Reshaping a nanobody against a rhodanese-related sulfurtransferase

The target is a rhodanese-related sulfurtransferase from Eubacteriales, possibly just one domain of it. Its site is a patch of strands and adjoining loops that mixes charged and hydrophobic side chains.

Target sequence: MDQIEWLEKWYQKTCNGHREHFYGIEIGTLDNPGWYINIDLRETQYESLKMDEIKKEGDCDWMRCVISDGIFKGVGDCLKLKEIIQVFKPANKKSIGN

Starting nanobody (VHH): EVQLLESGGGLVQAGDSLRLSCAASGRTFSTYSMGWFRQAPGKEREFVAAITWFGGNTYYADSVKGRFTISRDNAKNTVYLQMNSLKPEDTAIYYCAAKDLFNPRPAYSEEGYKYWGQGTQVTVSS

Computed backbone of the complex, before any changes:
Amino acid sequence: MDQIEWLEKWYQKTCNGHREHFYGIEIGTLDNPGWYINIDLRETQYESLKMDEIKKEGDCDWMRCVISDGIFKGVGDCLKLKEIIQVFKPANKKSIGN
Amino acid sequence: EVQLLESGGGLVQAGDSLRLSCAASGRTFSTYSMGWFRQAPGKEREFVAAITWFGGNTYYADSVKGRFTISRDNAKNTVYLQMNSLKPEDTAIYYCAAKDLFNPRPAYSEEGYKYWGQGTQVTVSS
């Protein structure tokens, strides 16, 4: 299973003809160095998603992920892009109860 | 939310050294990168130095490389700027600033820094 393919399908599933003109997914690099991923959840079925903050605080092995103001925010070192998506996947399943 | 308080400014002679301190207070859920900026009379505020919370990476403006050293004491939640070989051109108000780890703006860009101290004056006479 490809994490990029999963994220592509998640994005397709959350498009509703309206929200994708205002909100989206942003991926880029940090000058720390590292990666960031912001996934806006507003106007999706995941808008109320909650998660406990994920922390890894090693010098060469760091990552943090939170949900704040309806946005999943992940940051990590140069080798964390895939792992940040892996954090988002399980958090997504937990919110779909009820 | 972070409150920042600079100290250590003053009047010194060219060639002297001075150490600025920035105490951060307030409870936060995230680690901040810390930066020093300065504004001379009649000039725009400019980047001086920054330090990350993890990895200990430091960044310096070209005009201060080799003369200034940024450091942090995590136990005291305090950032320092050691300024050696001071020149009249270093005369400015020096500001401490904090940037959220999740903010992707570069360390030299003041737009990425959400919290700012009130500044401390450094005056270097010739």

Numbering is sequential along each chain rather than by an antibody scheme. Nothing here is measured: every structure and every effect on binding is a model's prediction. Each trial mutates the best binder so far, called the reference, which at first is the starting nanobody.

1. G55K+P104R. Binder Gly55 in CDR2 grazes target Asp59, and binder Pro104 in CDR3 rests on target Tyr36. Predicted binding after these mutations is worse than that of the reference. The variant cannot be placed reliably, so no contacts explain the loss, and either long, positive side chain could be responsible.

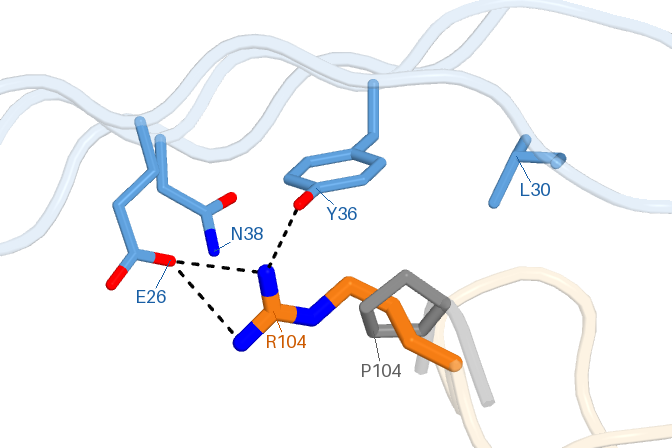
P104R near target Leu30 and Tyr36, with the old side chain gray, the new one orange and target residues blue. The close-ups each come from a single predicted structure, whose polar contacts are dashed; the text counts only contacts that most of the models share.

2. G55N+N57H. Gly55 skims target Asp59, while binder Asn57, also in CDR2, hydrogen-bonds to the backbone of target Asn32. This binder is predicted to bind about as tightly as the reference. Asn55 settles against Asp59, but His57 loses the bond and only brushes target Asp31 and Asn32. Gain and loss may cancel, and neither mutation is kept.

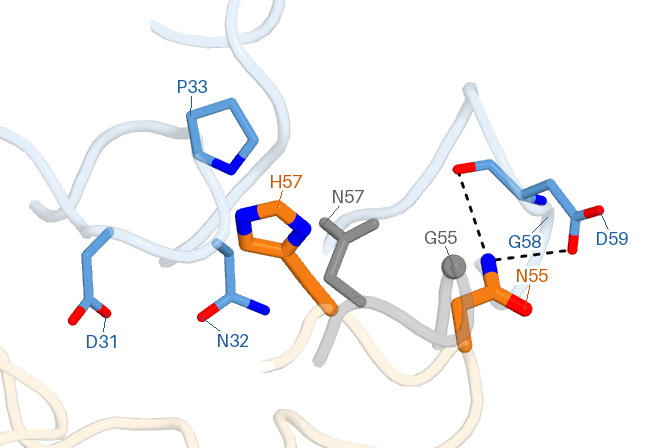
G55N+N57H near target Asp31, Asn32 and Asp59.

3. S30D+G55Y. Binder Ser30 in CDR1 has no lasting target contact, and Gly55 has only its faint one with Asp59. Here the mutations keep predicted binding roughly steady. The binder's Asp30 stays unengaged, and Tyr55 leans on target Pro33. Position 55 seems to have room for a ring but gains little from it, and the reference stands.

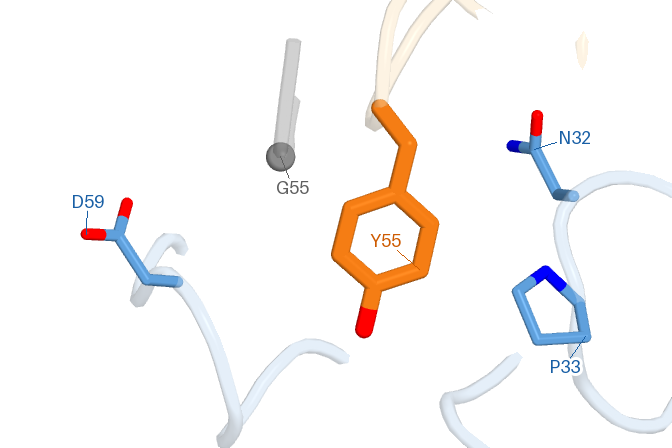
G55Y near target Asn32, Pro33 and Asp59.

4. S30V+Y59R. Ser30 is unengaged, while binder Tyr59 in CDR2 hydrogen-bonds to the backbone of target Asp31. The variant is expected to roughly equal the reference in binding. Val30 finds no partner, Arg59 makes the same backbone bond, and binder Phe102 additionally touches target Gly74. The interface seems largely preserved, and nothing is carried forward.

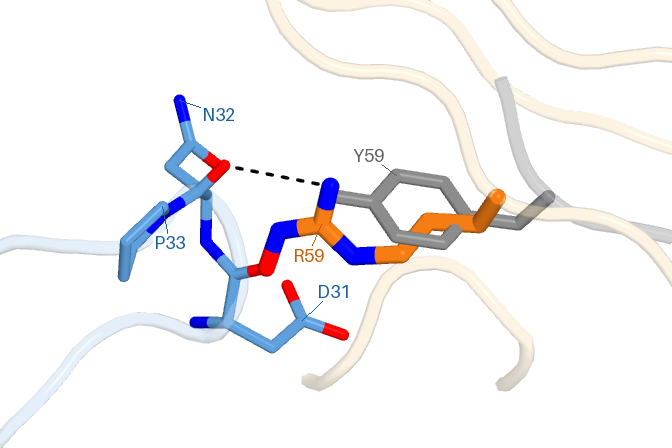
Y59R near target Asp31, Asn32 and Pro33.

5. P104T. The binder's proline lies against target Tyr36. Relative to the reference, predicted binding is essentially unchanged. Thr104 keeps that contact and also reaches target Leu30, suggesting that another compact side chain can do proline's job. Pro104 stays.

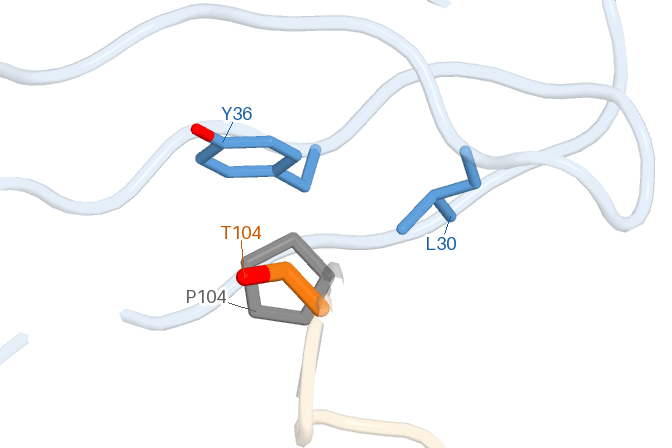
P104T near target Leu30 and Tyr36.

6. Y59T. This removes the tyrosine that bonds to the target's Asp31 backbone. Predicted binding is on par with that of the reference. Thr59 makes no stable contact, while binder Leu101 picks up target Trp62. The bond appears dispensable, or its loss is offset, and Tyr59 remains.

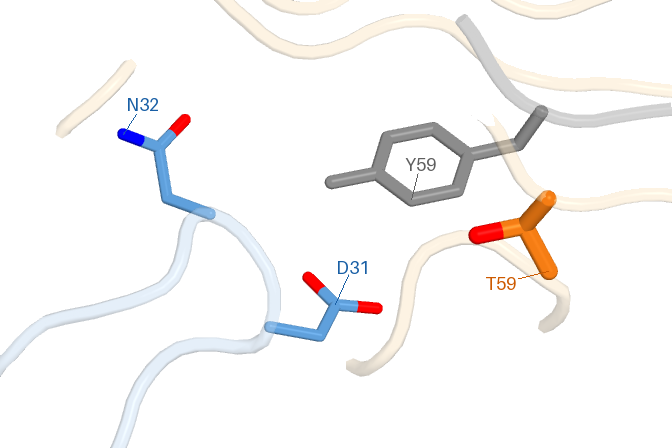
Y59T near target Asp31 and Asn32.

7. S33H+G55Y. Binder Ser33 in CDR1 lightly touches target Asn32, as Gly55 does Asp59. This binder is predicted to bind less tightly, and it yields no dependable complex. Since Tyr55 is tolerated in trial 3, the likelier culprit is His33, perhaps too bulky beside Asn32, though it is not tested alone.

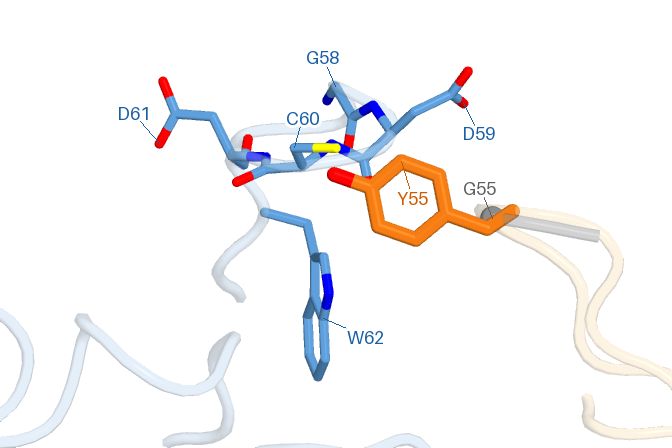
G55Y, with the variant laid onto the earlier design's pose, near target Gly58, Asp59 and Trp62.

8. L101V+F102Y. In CDR3, binder Leu101 lies against target Arg64 and Val75, and Phe102 against Arg64, Val66, Lys73 and Val75. Here the pair raises predicted binding and becomes the reference. Val101 only grazes Val75. Tyr102 keeps the ring's contacts, adds target Cys65, and hydrogen-bonds to target Glu53 and the Cys65 backbone. A hydroxyl-bearing ring plausibly suits this greasy patch with a polar rim, although the two mutations' shares cannot be separated.

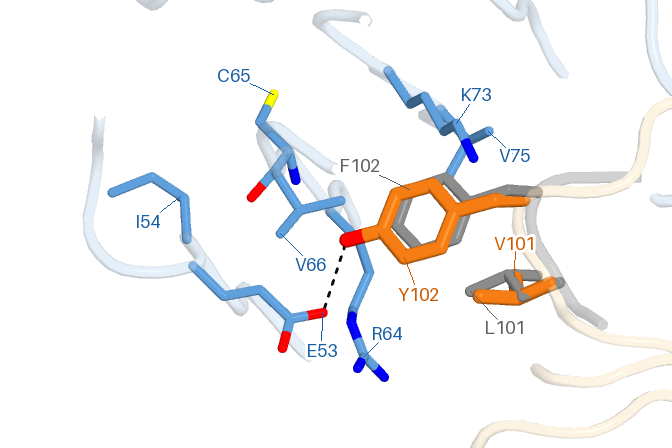
L101V+F102Y near target Glu53, Arg64, Cys65, Val66, Lys73 and Val75.

9. T31D. Binder Thr31 in CDR1 sits against target Arg64. The variant is expected to surpass the reference in binding, and it takes over. The binder's new Asp31 forms salt bridges with target Lys55 and Arg64. These apparently outweigh both the nearby negative charge of target Glu53 and a lost contact between binder Phe54 and target Glu57.

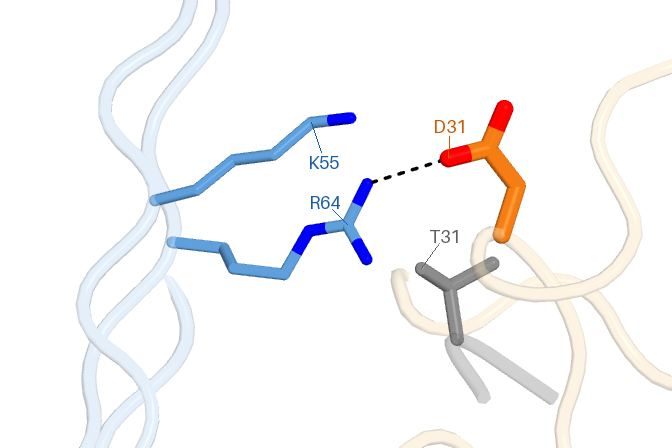
T31D near target Lys55 and Arg64.

10. N57P+Y102D. Asn57 bonds to the target's Asn32 backbone, and Tyr102 spans the patch from Glu53 to Val75. Relative to the reference, predicted binding deteriorates sharply, with no trustworthy placement. Proline lacks a hydrogen-bond donor, while aspartate removes the ring and could repel Glu53, so both may contribute.

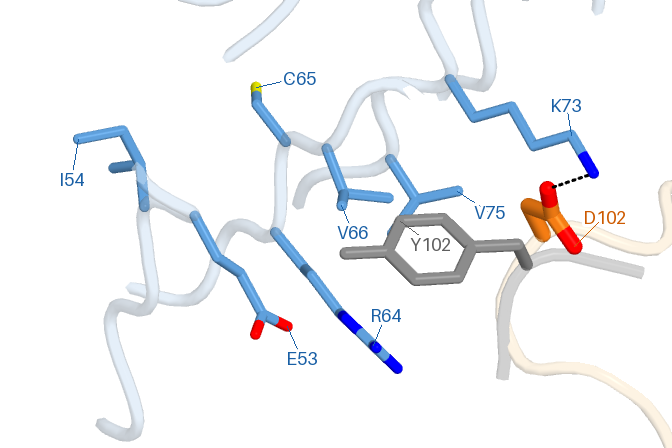
Y102D near target Glu53, Arg64, Val66 and Val75.

11. F54N+N57T. Binder Phe54 in CDR2 rests on target Trp62, and Asn57 holds its bond to the Asn32 backbone. Predicted binding is better than that of the reference, and both mutations are kept. Thr57 retains the bond and also nestles against Asn32, while Asn54 merely brushes target Asp59. Tyr102 closes in on Glu53, and binder Asp31 is no longer close to that like charge. A snugger fit may explain the gain, but neither mutation can be credited alone.

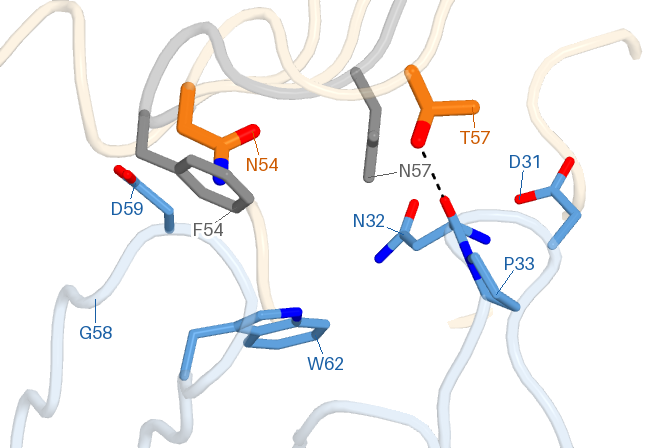
F54N+N57T near target Asn32, Asp59 and Trp62.

12. Y102D+P106K. Tyr102 covers its patch and bonds to target Glu53 and Cys65, while binder Pro106 in CDR3 just reaches target Asp31. This binder is predicted to bind far less tightly, and its position is uncertain. Asp102 is shared with trial 10, which points to the lost tyrosine without clearing Lys106.

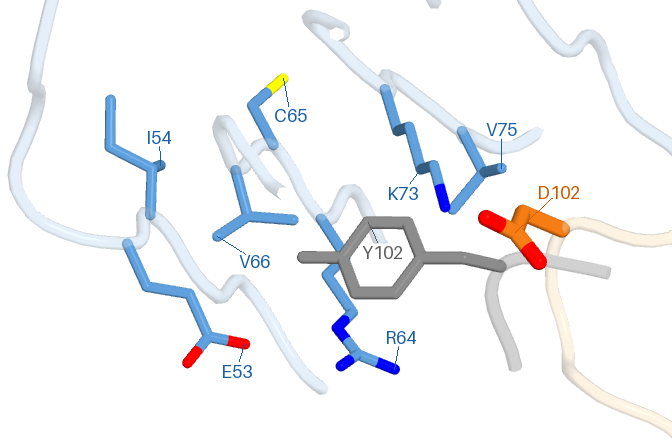
Y102D near target Glu53, Cys65, Val66 and Lys73.

13. S30E+Y102N. The Ser30 backbone now hydrogen-bonds to target Arg64, which Tyr102 also contacts. Here the mutations greatly lower predicted binding, leaving no credible complex. Asparagine is neutral, so charge repulsion at 102 is probably not the whole story, although Glu30 may add to the loss.

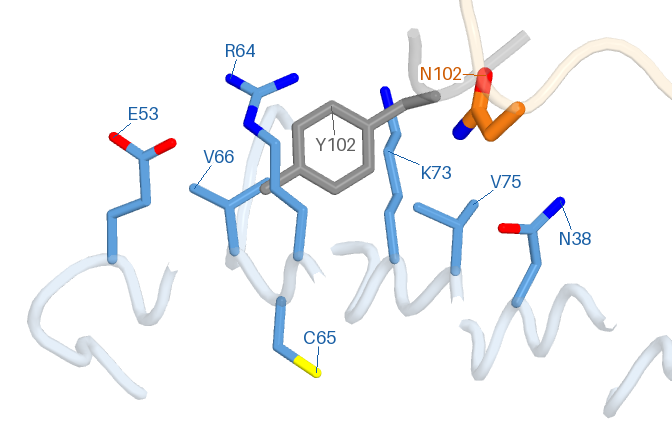
Y102N near target Glu53, Arg64, Val66 and Val75.

14. S30T+P106R. Ser30 has its backbone bond to target Arg64, and Pro106 its slight touch on target Asp31. The variant is expected to outdo the reference in binding, and replaces it. Thr30 preserves the bond, while Arg106 lies along target Asp31 and hydrogen-bonds to the backbone of target Thr29. Tyr102 eases away from Glu53 but remains bonded to it. Arginine's reach beside an acidic residue is the likelier source of the gain, though it is not isolated.

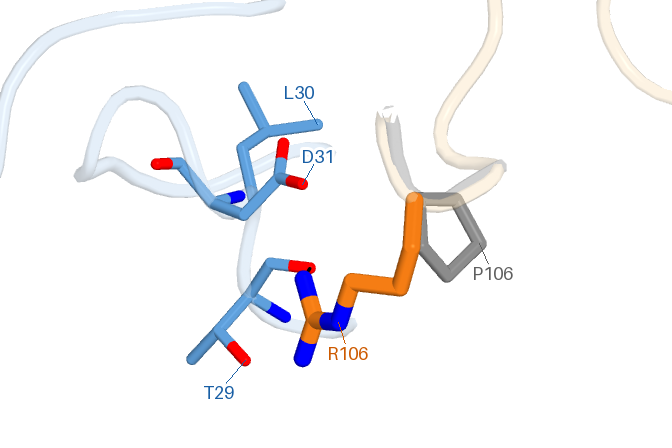
P106R near target Thr29, Leu30 and Asp31.

15. D31S+T57N. Binder Asp31 bridges target Lys55 and Arg64, with Glu53 again nearby, and Thr57 bonds to the Asn32 backbone. Relative to the reference, predicted binding deteriorates. Asn57 keeps the backbone bond and Arg106 gains a further bond to Thr29, but Ser31 only skims Arg64. The lost salt bridges are the probable cause, consistent with trial 9.

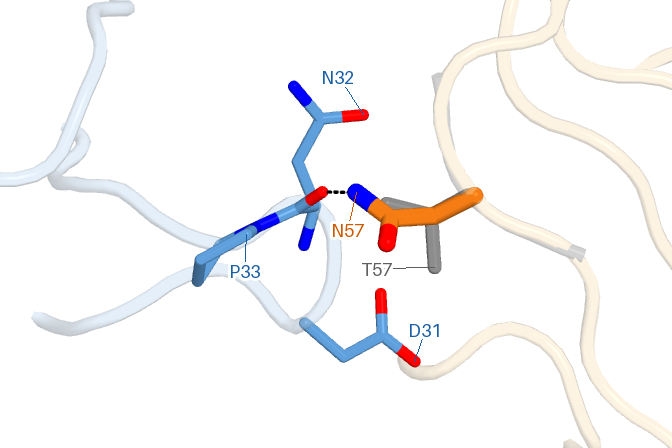
T57N near target Asp31, Asn32 and Pro33.

16. N54A+A107S. Asn54 brushes target Gly58 and Asp59, and the backbone of binder Ala107 in CDR3 bonds to target Asp31. Predicted binding is worse than that of the reference. Ala54 loses touch, and binder Trp53 trades target Glu57 for Asn32. Yet Ser107 keeps the backbone bond and adds one from its side chain, and Arg106 gains one to Thr29. The contacts do not clearly explain the decline.

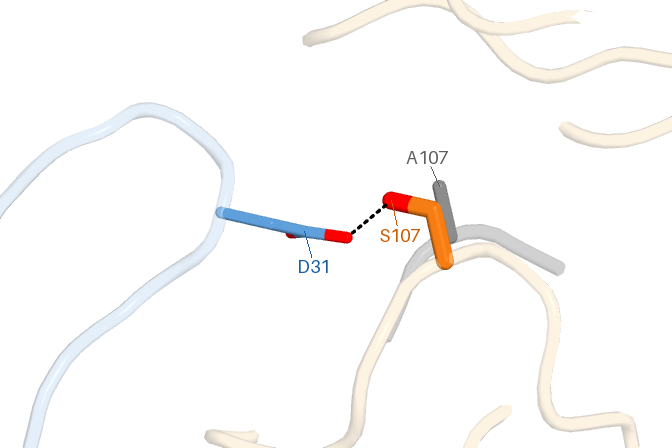
A107S near target Asp31.

17. Y102A. The tyrosine bonds to target Glu53 and the Cys65 backbone and lies against Arg64, Val66, Lys73 and Val75. This binder is predicted to bind much less tightly, and cannot be positioned with confidence. Because this mutation comes alone and adds no charge, it supports the tyrosine side chain as an anchor.

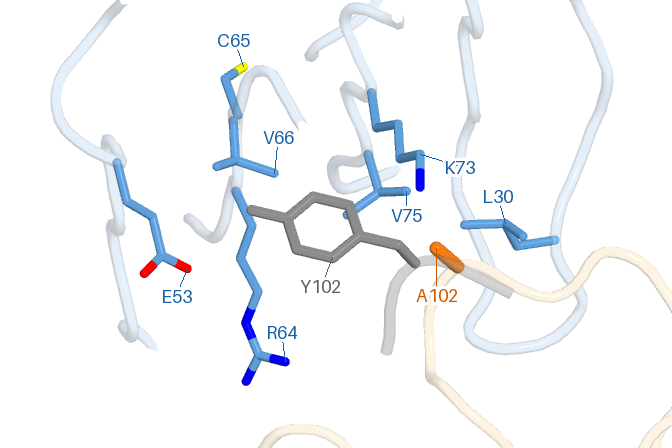
Y102A near target Glu53, Arg64, Cys65, Val66, Lys73 and Val75.

The best design comes from trial 14 and carries S30T+T31D+F54N+N57T+L101V+F102Y+P106R. It is predicted to bind far better than the starting nanobody, through a confidently modelled interface.

Final nanobody: EVQLLESGGGLVQAGDSLRLSCAASGRTFTDYSMGWFRQAPGKEREFVAAITWNGGTTYYADSVKGRFTISRDNAKNTVYLQMNSLKPEDTAIYYCAAKDVYNPRRAYSEEGYKYWGQGTQVTVSS

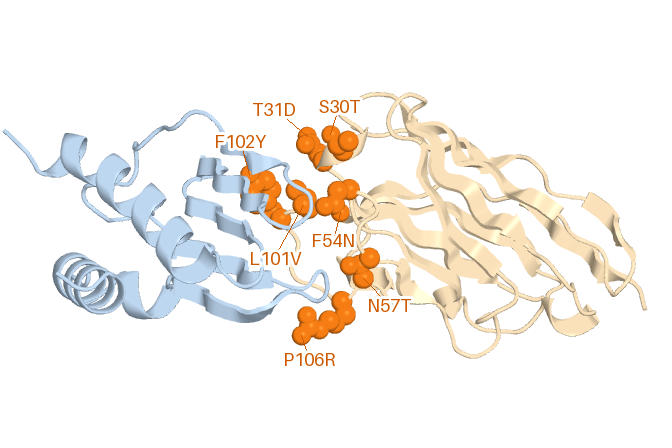
The final complex, with the target pale blue, the binder pale orange and side chains that differ from the start as orange spheres.

The predictions favor, above all, an aromatic ring at binder position 102, preferably tyrosine, covering target Arg64, Val66, Lys73 and Val75 while bonding to Glu53 and the Cys65 backbone. They also favor aspartate at binder position 31, facing target Lys55 and Arg64. Evidence from paired mutations supports threonine at 57 and arginine at 106, which grip the target's Thr29 to Asn32 stretch. Compact residues suit 104 beside target Tyr36, and position 59 is permissive. The predictions argue against small side chains at 102, whether charged, polar or nonpolar, and against giving up the negative charge at 31. More tentatively, they disfavor histidine at 33, and Lys55 together with Arg104 in the binder.